# Shaping a nanobody against a phosphohistidine phosphatase

The target is a phosphohistidine phosphatase from Alphaproteobacteria. The site spans loops, neighboring helices and part of a strand.

Target sequence: MPELLILRHAKSDWGDDSLSDFDRPLNKRGRRDAPRMGKVIAQIGAPDLILASPARRVVETLEGVAENCEIPPPRYLRQLYGAATADLVTILREIAPGTPRAMIAGHNPGLHWLAMSLTRDDPSATVLAAKYPTAALAHISFEGDWDRLGESRGRLLQFTRPRDL

Starting nanobody: QWQLVESGGGLVQAGGSLRLSCTASGFTSRRAYYGWYRQTAGNEREWVAWIASNGGTDYADSVKGRFTISRDNAKNTVYLQMNSLKPEDTAVYYCAAEGPDPEDDDDVFYWGQGTPVTVSS

A model of the two together, with the target as the first chain:
Amino acid sequence: MPELLILRHAKSDWGDDSLSDFDRPLNKRGRRDAPRMGKVIAQIGAPDLILASPARRVVETLEGVAENCEIPPPRYLRQLYGAATADLVTILREIAPGTPRAMIAGHNPGLHWLAMSLTRDDPSATVLAAKYPTAALAHISFEGDWDRLGESRGRLLQFTRPRDL
Amino acid sequence: QWQLVESGGGLVQAGGSLRLSCTASGFTSRRAYYGWYRQTAGNEREWVAWIASNGGTDYADSVKGRFTISRDNAKNTVYLQMNSLKPEDTAVYYCAAEGPDPEDDDDVFYWGQGTPVTVSS
Repeated sequence: MPELLILRHAKSDWGDDSLSDFDRPLNKRGRRDAPRMGKVIAQIGAPDLILASPARRVVETLEGVAENCEIPPPRYLRQLYGAATADLVTILREIAPGTPRAMIAGHNPGLHWLAMSLTRDDPSATVLAAKYPTAALAHISFEGDWDRLGESRGRLLQFTRPRDL
Repeated sequence: QWQLVESGGGLVQAGGSLRLSCTASGFTSRRAYYGWYRQTAGNEREWVAWIASNGGTDYADSVKGRFTISRDNAKNTVYLQMNSLKPEDTAVYYCAAEGPDPEDDDDVFYWGQGTPVTVSS
């Protein structure tokens, strides 16, 4: 069964009004939390493929993750910046057949709704209904292959937040 | 804490137009993101549109070309202009905002109470 890791960028910095949203970096907490989530990802097992928004806060999150997990070079895709859930599903369905584990890194609300949509039939996934905080990681398995993502039943294997560590 | 107040909902004939407004109060930031979501009976809330702090916009496929999101930062107000309305657009429309939460020290979503829109055939 293929596995999907869904990573929201770590806590961002709101203190510099001169920056565009695209260029907004992590704050001190985000820079601390990203390497901690790297340890979590290493314990699960590194993804074979990473698709990511090129926004600075996502790039910086993955740089932090890489401090504690040997990851493949992320594929940065502009269409993941602020993507709607339907666009995320379309992109994920294009992942090469038989890919065992992929990670998508990006933004809410798209990532939050994606995680809920994929696990809609899993009673243990009710924790997702409240919140998907910065640096949160959902680990989902689903039946079939990537071209059927969103049609088949998904199961939440693990949901980890920095405050859980 | 943010408060989001929607207005402008109501009953309209198919093919008609409505303009929804959402005024933010309390803690606000020019960097906040705003969006519109909607919920039909028996379904999850569906994303409709959002507008980034720099004015960048995005839309769900079901509303592209018919709906326009805009913002007036001086008034802390976000608008959703809904044209060419269809019965399928009947829903409760929710304003949402993402920004820094001074109490939770996280980037959080806030929701309004919703404004009902009914499109009659």

Every structure and binding effect described here comes from computation rather than experiment. Numbering runs sequentially along each chain, following no antibody scheme, and all changes are in the binder.

## CDR1, CDR2 and CDR3 at the target's loops

The starting design has no reliable pose, so Y33 in CDR1 and D105 in CDR3 have no assignable contacts. Would you expect Y33→Q/D105→G to help it engage the target?

Yes, it is predicted to help greatly, and becomes the running best. Q33 rests against target W14 and D21, while the G105 backbone hydrogen-bonds to target K11. Less bulk at 33 or a more flexible CDR3 may let the binder settle.

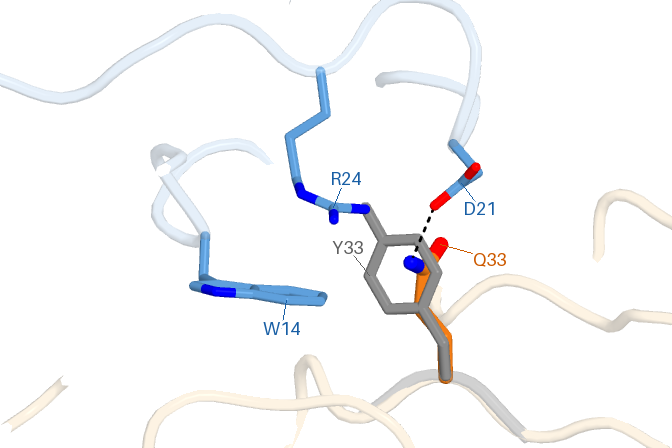
Y33→Q near target W14, D21 and R24, with the old side chain gray, the new one orange and target residues blue. Throughout, dashed lines are the polar contacts of just the one model drawn; the text goes by what most predictions agree on, which may be fewer bonds.

In CDR2, N54 hydrogen-bonds to the backbone of target S18 and L19. In CDR3, D107 forms a salt bridge with target K11 and hydrogen bonds with target R8, S12 and W14. Is the N54→R/D107→E variant worth pursuing?

No, predicted binding is far worse, and no dependable pose emerges. Glutamate preserves the charge but may be too long for aspartate's network.

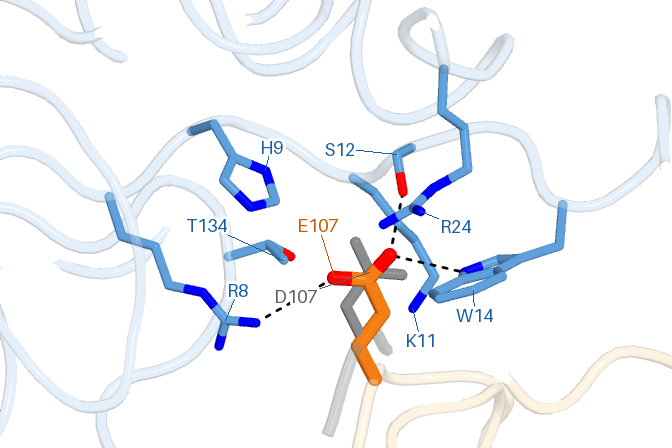
D107→E among target R8, K11, S12, W14 and T134.

S53 in CDR2 grazes target D17. D104 in CDR3 pairs with target K131, and its backbone bonds to target R29. Is S53→K/D104→Q an improvement over the running best?

No, it is a predicted step backward. K53 gains a salt bridge to target D17, but Q104 only hydrogen-bonds to target K131, and binder D106 loses its bridge to target R29. Weakened charge pairing in CDR3 probably outweighs the gain.

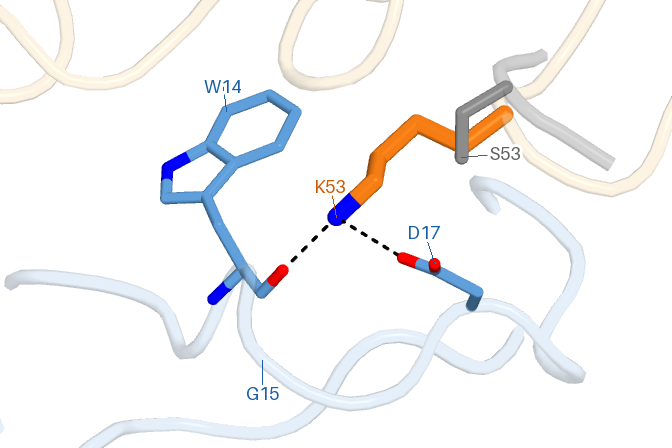
S53→K beside target W14, G15 and D17.

R31 in CDR1 bonds to the backbone of target W14 and pairs with target D17, while D107 holds its network around target K11. Would you expect R31→I/D107→E to help?

No, it is expected to hinder engagement. I31 merely leans on target W14. E107 bridges to target R24 instead of K11 and gives up the hydrogen bond to target W14, while binder D104 and D106 lose their bonds to target R29. The longer acid may displace the loop, though losing R31 could also matter.

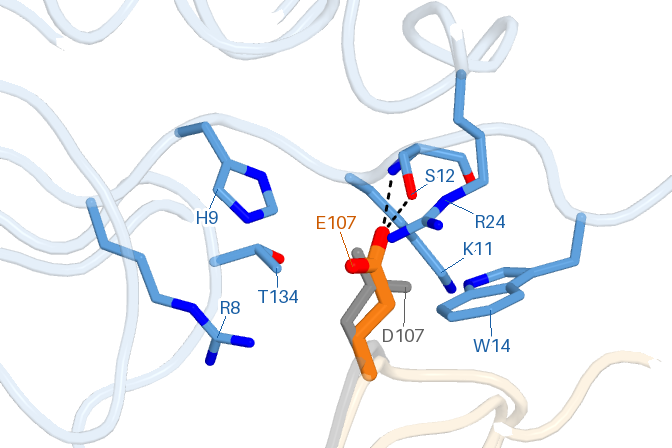
D107→E with target K11, S12, W14, R24 and T134.

Q33 lies against target W14 and D21, and D107 pairs with target K11. Is Q33→Y/D107→R worth pursuing for binding?

No, modelled binding is much worse, with no trustworthy pose. Arginine is probably repelled near target R8 and K11, and the restored tyrosine may crowd its neighbors.

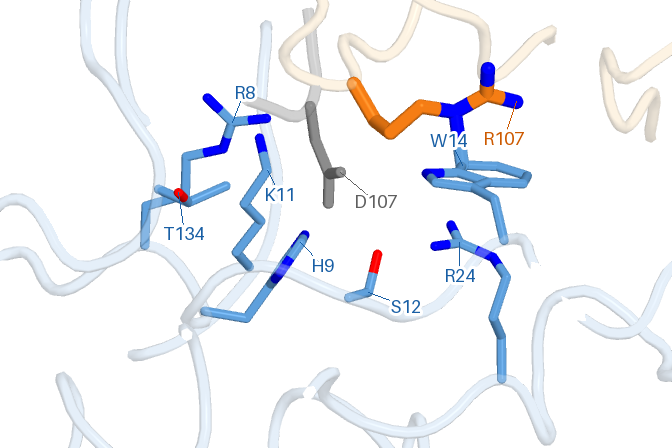
D107→R amid target R8, K11, W14 and R24.

Q33 touches target W14 and D21, while N54 bonds to the backbone of target S18 and L19. Is Q33→I/N54→R an improvement over the running best?

No, it is predicted to be on par and is not kept. I33 retains the same neighbors, and R54 trades the backbone bonds for a salt bridge to target D17. Binder S53 gains a hydrogen bond there, while binder W50 leaves target D21. Gains and losses may cancel.

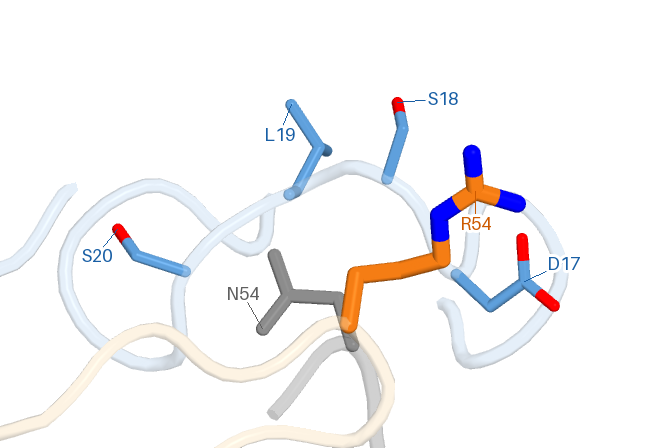
N54→R alongside target D17, S18, L19 and S20.

In CDR3, E98 pairs with target R8 and R24 but sits near the like-charged target D21. Both E98 and P100 touch target W14. Would you expect E98→K/P100→L to help?

No, the prediction is weaker engagement. K98 pairs with target D21 but approaches target R57, and L100 stays on target W14. The pose shifts, making new CDR3 contacts but breaking framework contacts with target T85 and P109. Relieving one repulsion apparently fails to repay the lost arginine pairings.

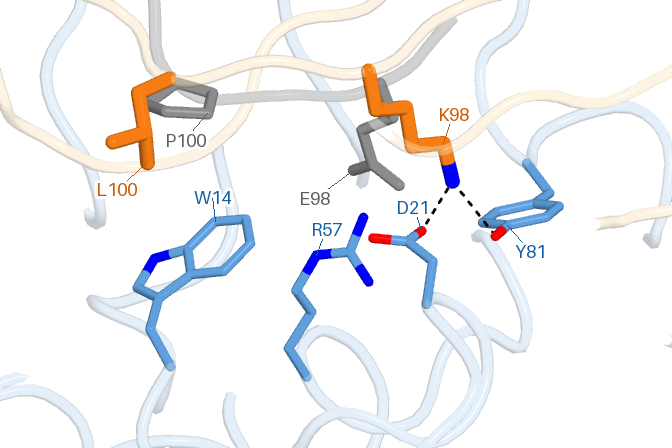
E98→K/P100→L with target W14, D21, R57 and Y81.

N54 offers hydrogen bonds to the target backbone, and P100 rests on target W14. Is the N54→M/P100→M variant worth pursuing?

No, computed binding is far poorer, and the binder cannot be placed reliably. Methionine lacks asparagine's bonding amide, and removing proline may loosen CDR3.

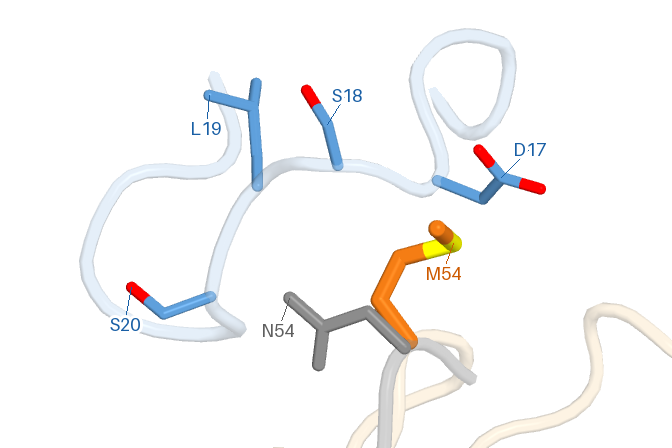
N54→M near target D17, S18, L19 and S20.

## Along CDR2 and into CDR3

In CDR2, S53 and D58 only brush target D17 and Y81, respectively. Is S53→R/D58→E an improvement over the running best?

Yes, it is a predicted improvement, and both changes carry forward. R53 forms a salt bridge with target D17 and hydrogen-bonds to the backbone of target W14 and D16, while E58 finds no consistent partner. Arginine's reach and charge seem the likelier cause, although neither change is tested alone.

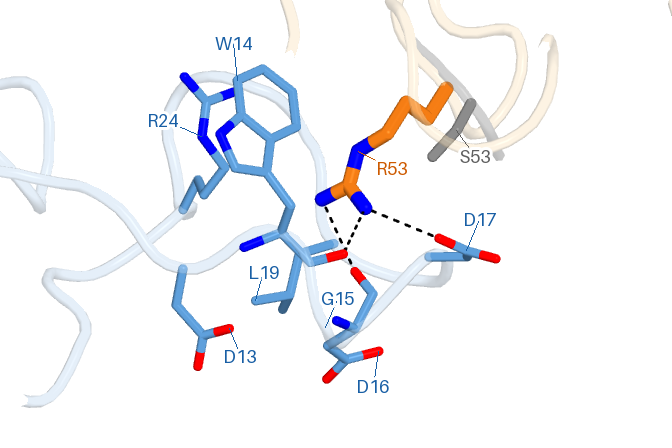
S53→R beside target W14, D16 and D17.

A52 in CDR2 lightly meets target D21, and V108 in CDR3 skims target K131. Would you expect A52→R/V108→K to help?

No, it is predicted to hinder engagement severely, leaving no credible pose. Position 52 may lack room for arginine, and K108 may be repelled by target K131.

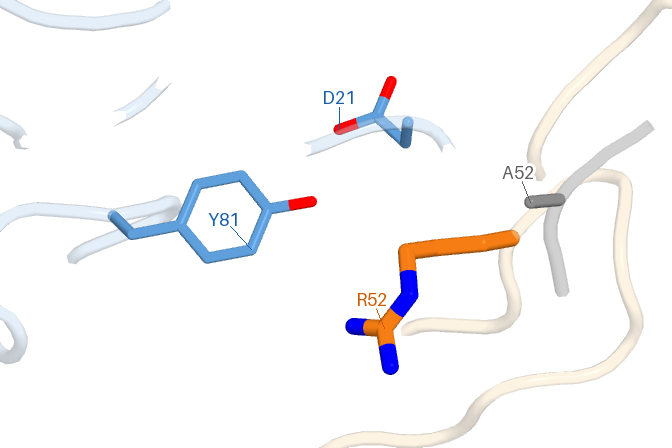
A52→R near target D21 and Y81.

D104 pairs with target K131, while D106 pairs with target R29 and hydrogen-bonds to target T134. Is D104→W/D106→Y worth pursuing?

No, predicted binding drops sharply, and the pose becomes uncertain. Bulky aromatic rings probably cannot replace small acids against this basic patch.

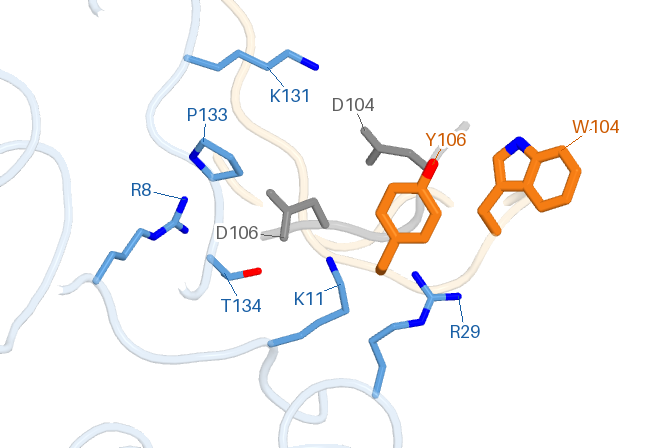
D104→W/D106→Y with target R29, K131, P133 and T134.

R30 in CDR1 just reaches target D17, and the G105 backbone bonds to target K11. Is R30→Y/G105→P an improvement over the running best?

No, it is a large predicted step backward. Y30 has no lasting contact. The P105 backbone bonds to target K11 and R29, but binder E98, D104 and D106 lose bonds to target R24, R29 and T134, respectively. Rigid proline may distort a turn that glycine accommodates.

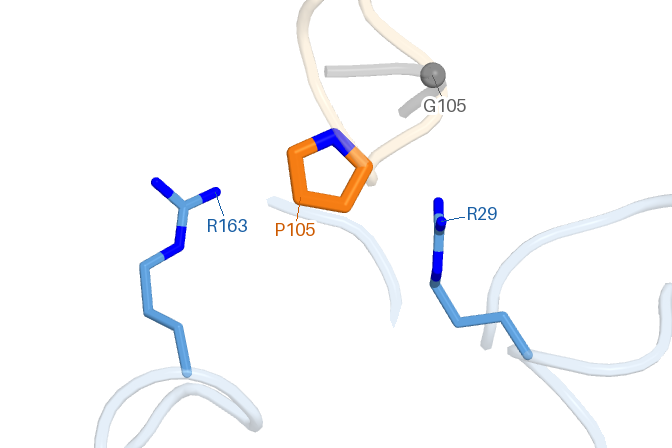
G105→P near target R29 and R163.

## CDR2, the base of CDR3 and their neighbors

N54 now simply rests against target S18, and F109 in CDR3 lies on target N108 and P109. Would you expect N54→R/F109→I to help?

Yes, it is predicted to help greatly, giving a new running best. R54 adds a salt bridge and a backbone hydrogen bond to target D17, while I109 only grazes the old partners. Binder E58 now bonds to target S20, and framework E44 and W47 meet target W113 and Y81, although binder E98 loses its bridge to target R8. Because R54 brings no net gain in earlier variants, any benefit may depend on R53, E58 or the smaller I109.

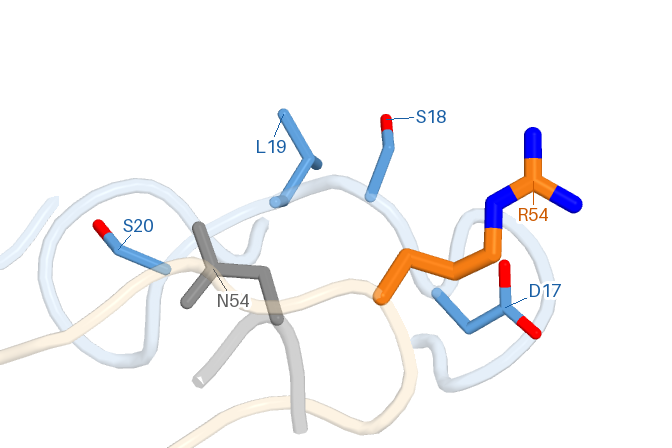
N54→R with target D17, S18, L19 and S20.

E58 bonds to target S20 and touches target F22 and Y81. E98 pairs with target R24 and contacts target W14. Is E58→D/E98→G worth pursuing?

No, modelled binding is much weaker. Neither new residue keeps a stable contact, and CDR3 loses bonds to target K11 and R29. Aspartate may be too short, while glycine removes both charge and packing.

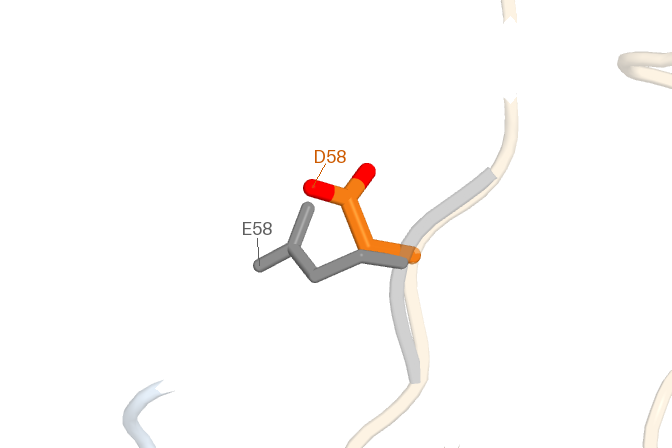
E58→D, shown without target residues.

Q33 touches target W14 and now hydrogen-bonds to target D21, while E98 pairs with target R24 close to that same acid. Is Q33→F/E98→M an improvement over the running best?

No, it is a major predicted setback. F33 contacts target W14, S20, D21 and R24, M98 keeps only target W14, and binder R54 loses its backbone bond to target D17. Broader packing seems a poor substitute for the polar interactions.

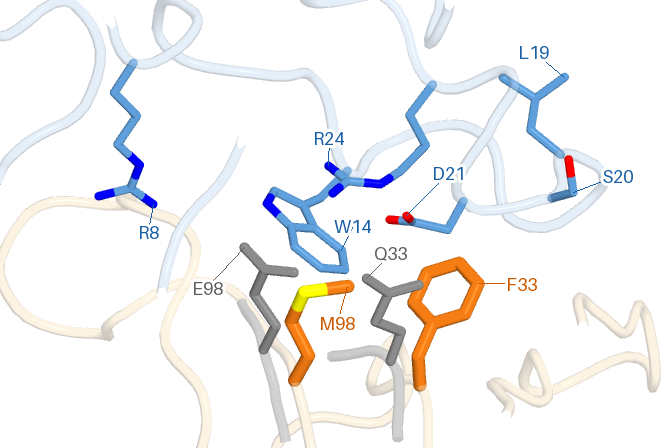
Q33→F/E98→M among target W14, S20, D21 and R24.

## The whole interface

The best design overall carries Y33→Q/S53→R/N54→R/D58→E/D105→G/F109→I. Its interface is modelled with confidence, and its predicted binding far exceeds that of the start.

Final sequence: QWQLVESGGGLVQAGGSLRLSCTASGFTSRRAQYGWYRQTAGNEREWVAWIARRGGTEYADSVKGRFTISRDNAKNTVYLQMNSLKPEDTAVYYCAAEGPDPEDGDDVIYWGQGTPVTVSS

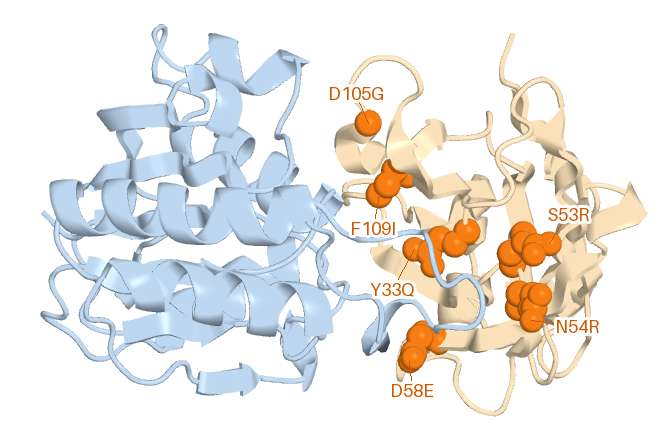
The final complex, with the target pale blue, the binder pale orange and side chains that differ from the start as orange spheres.

Since changes come in pairs, individual preferences remain inferences. The predictions favor an acidic CDR3: D104, D106 and D107 facing target K131, R29 and K11, a flexible G105 among them, and E98 paired with target R24. In CDR2, they favor arginines at 53 and 54 beside target D17, and a glutamate at 58 long enough to reach target S20. Binder R31, P100 and a medium-sized residue at 33 surround target W14, while the framework covers target Y81, P109 and W113.

The predictions disfavor variants that lengthen or reverse the acid at 107, remove other CDR3 acids, replace P100, stiffen 105, put an aromatic ring at 33, or add long basic side chains at 52 and 108 together.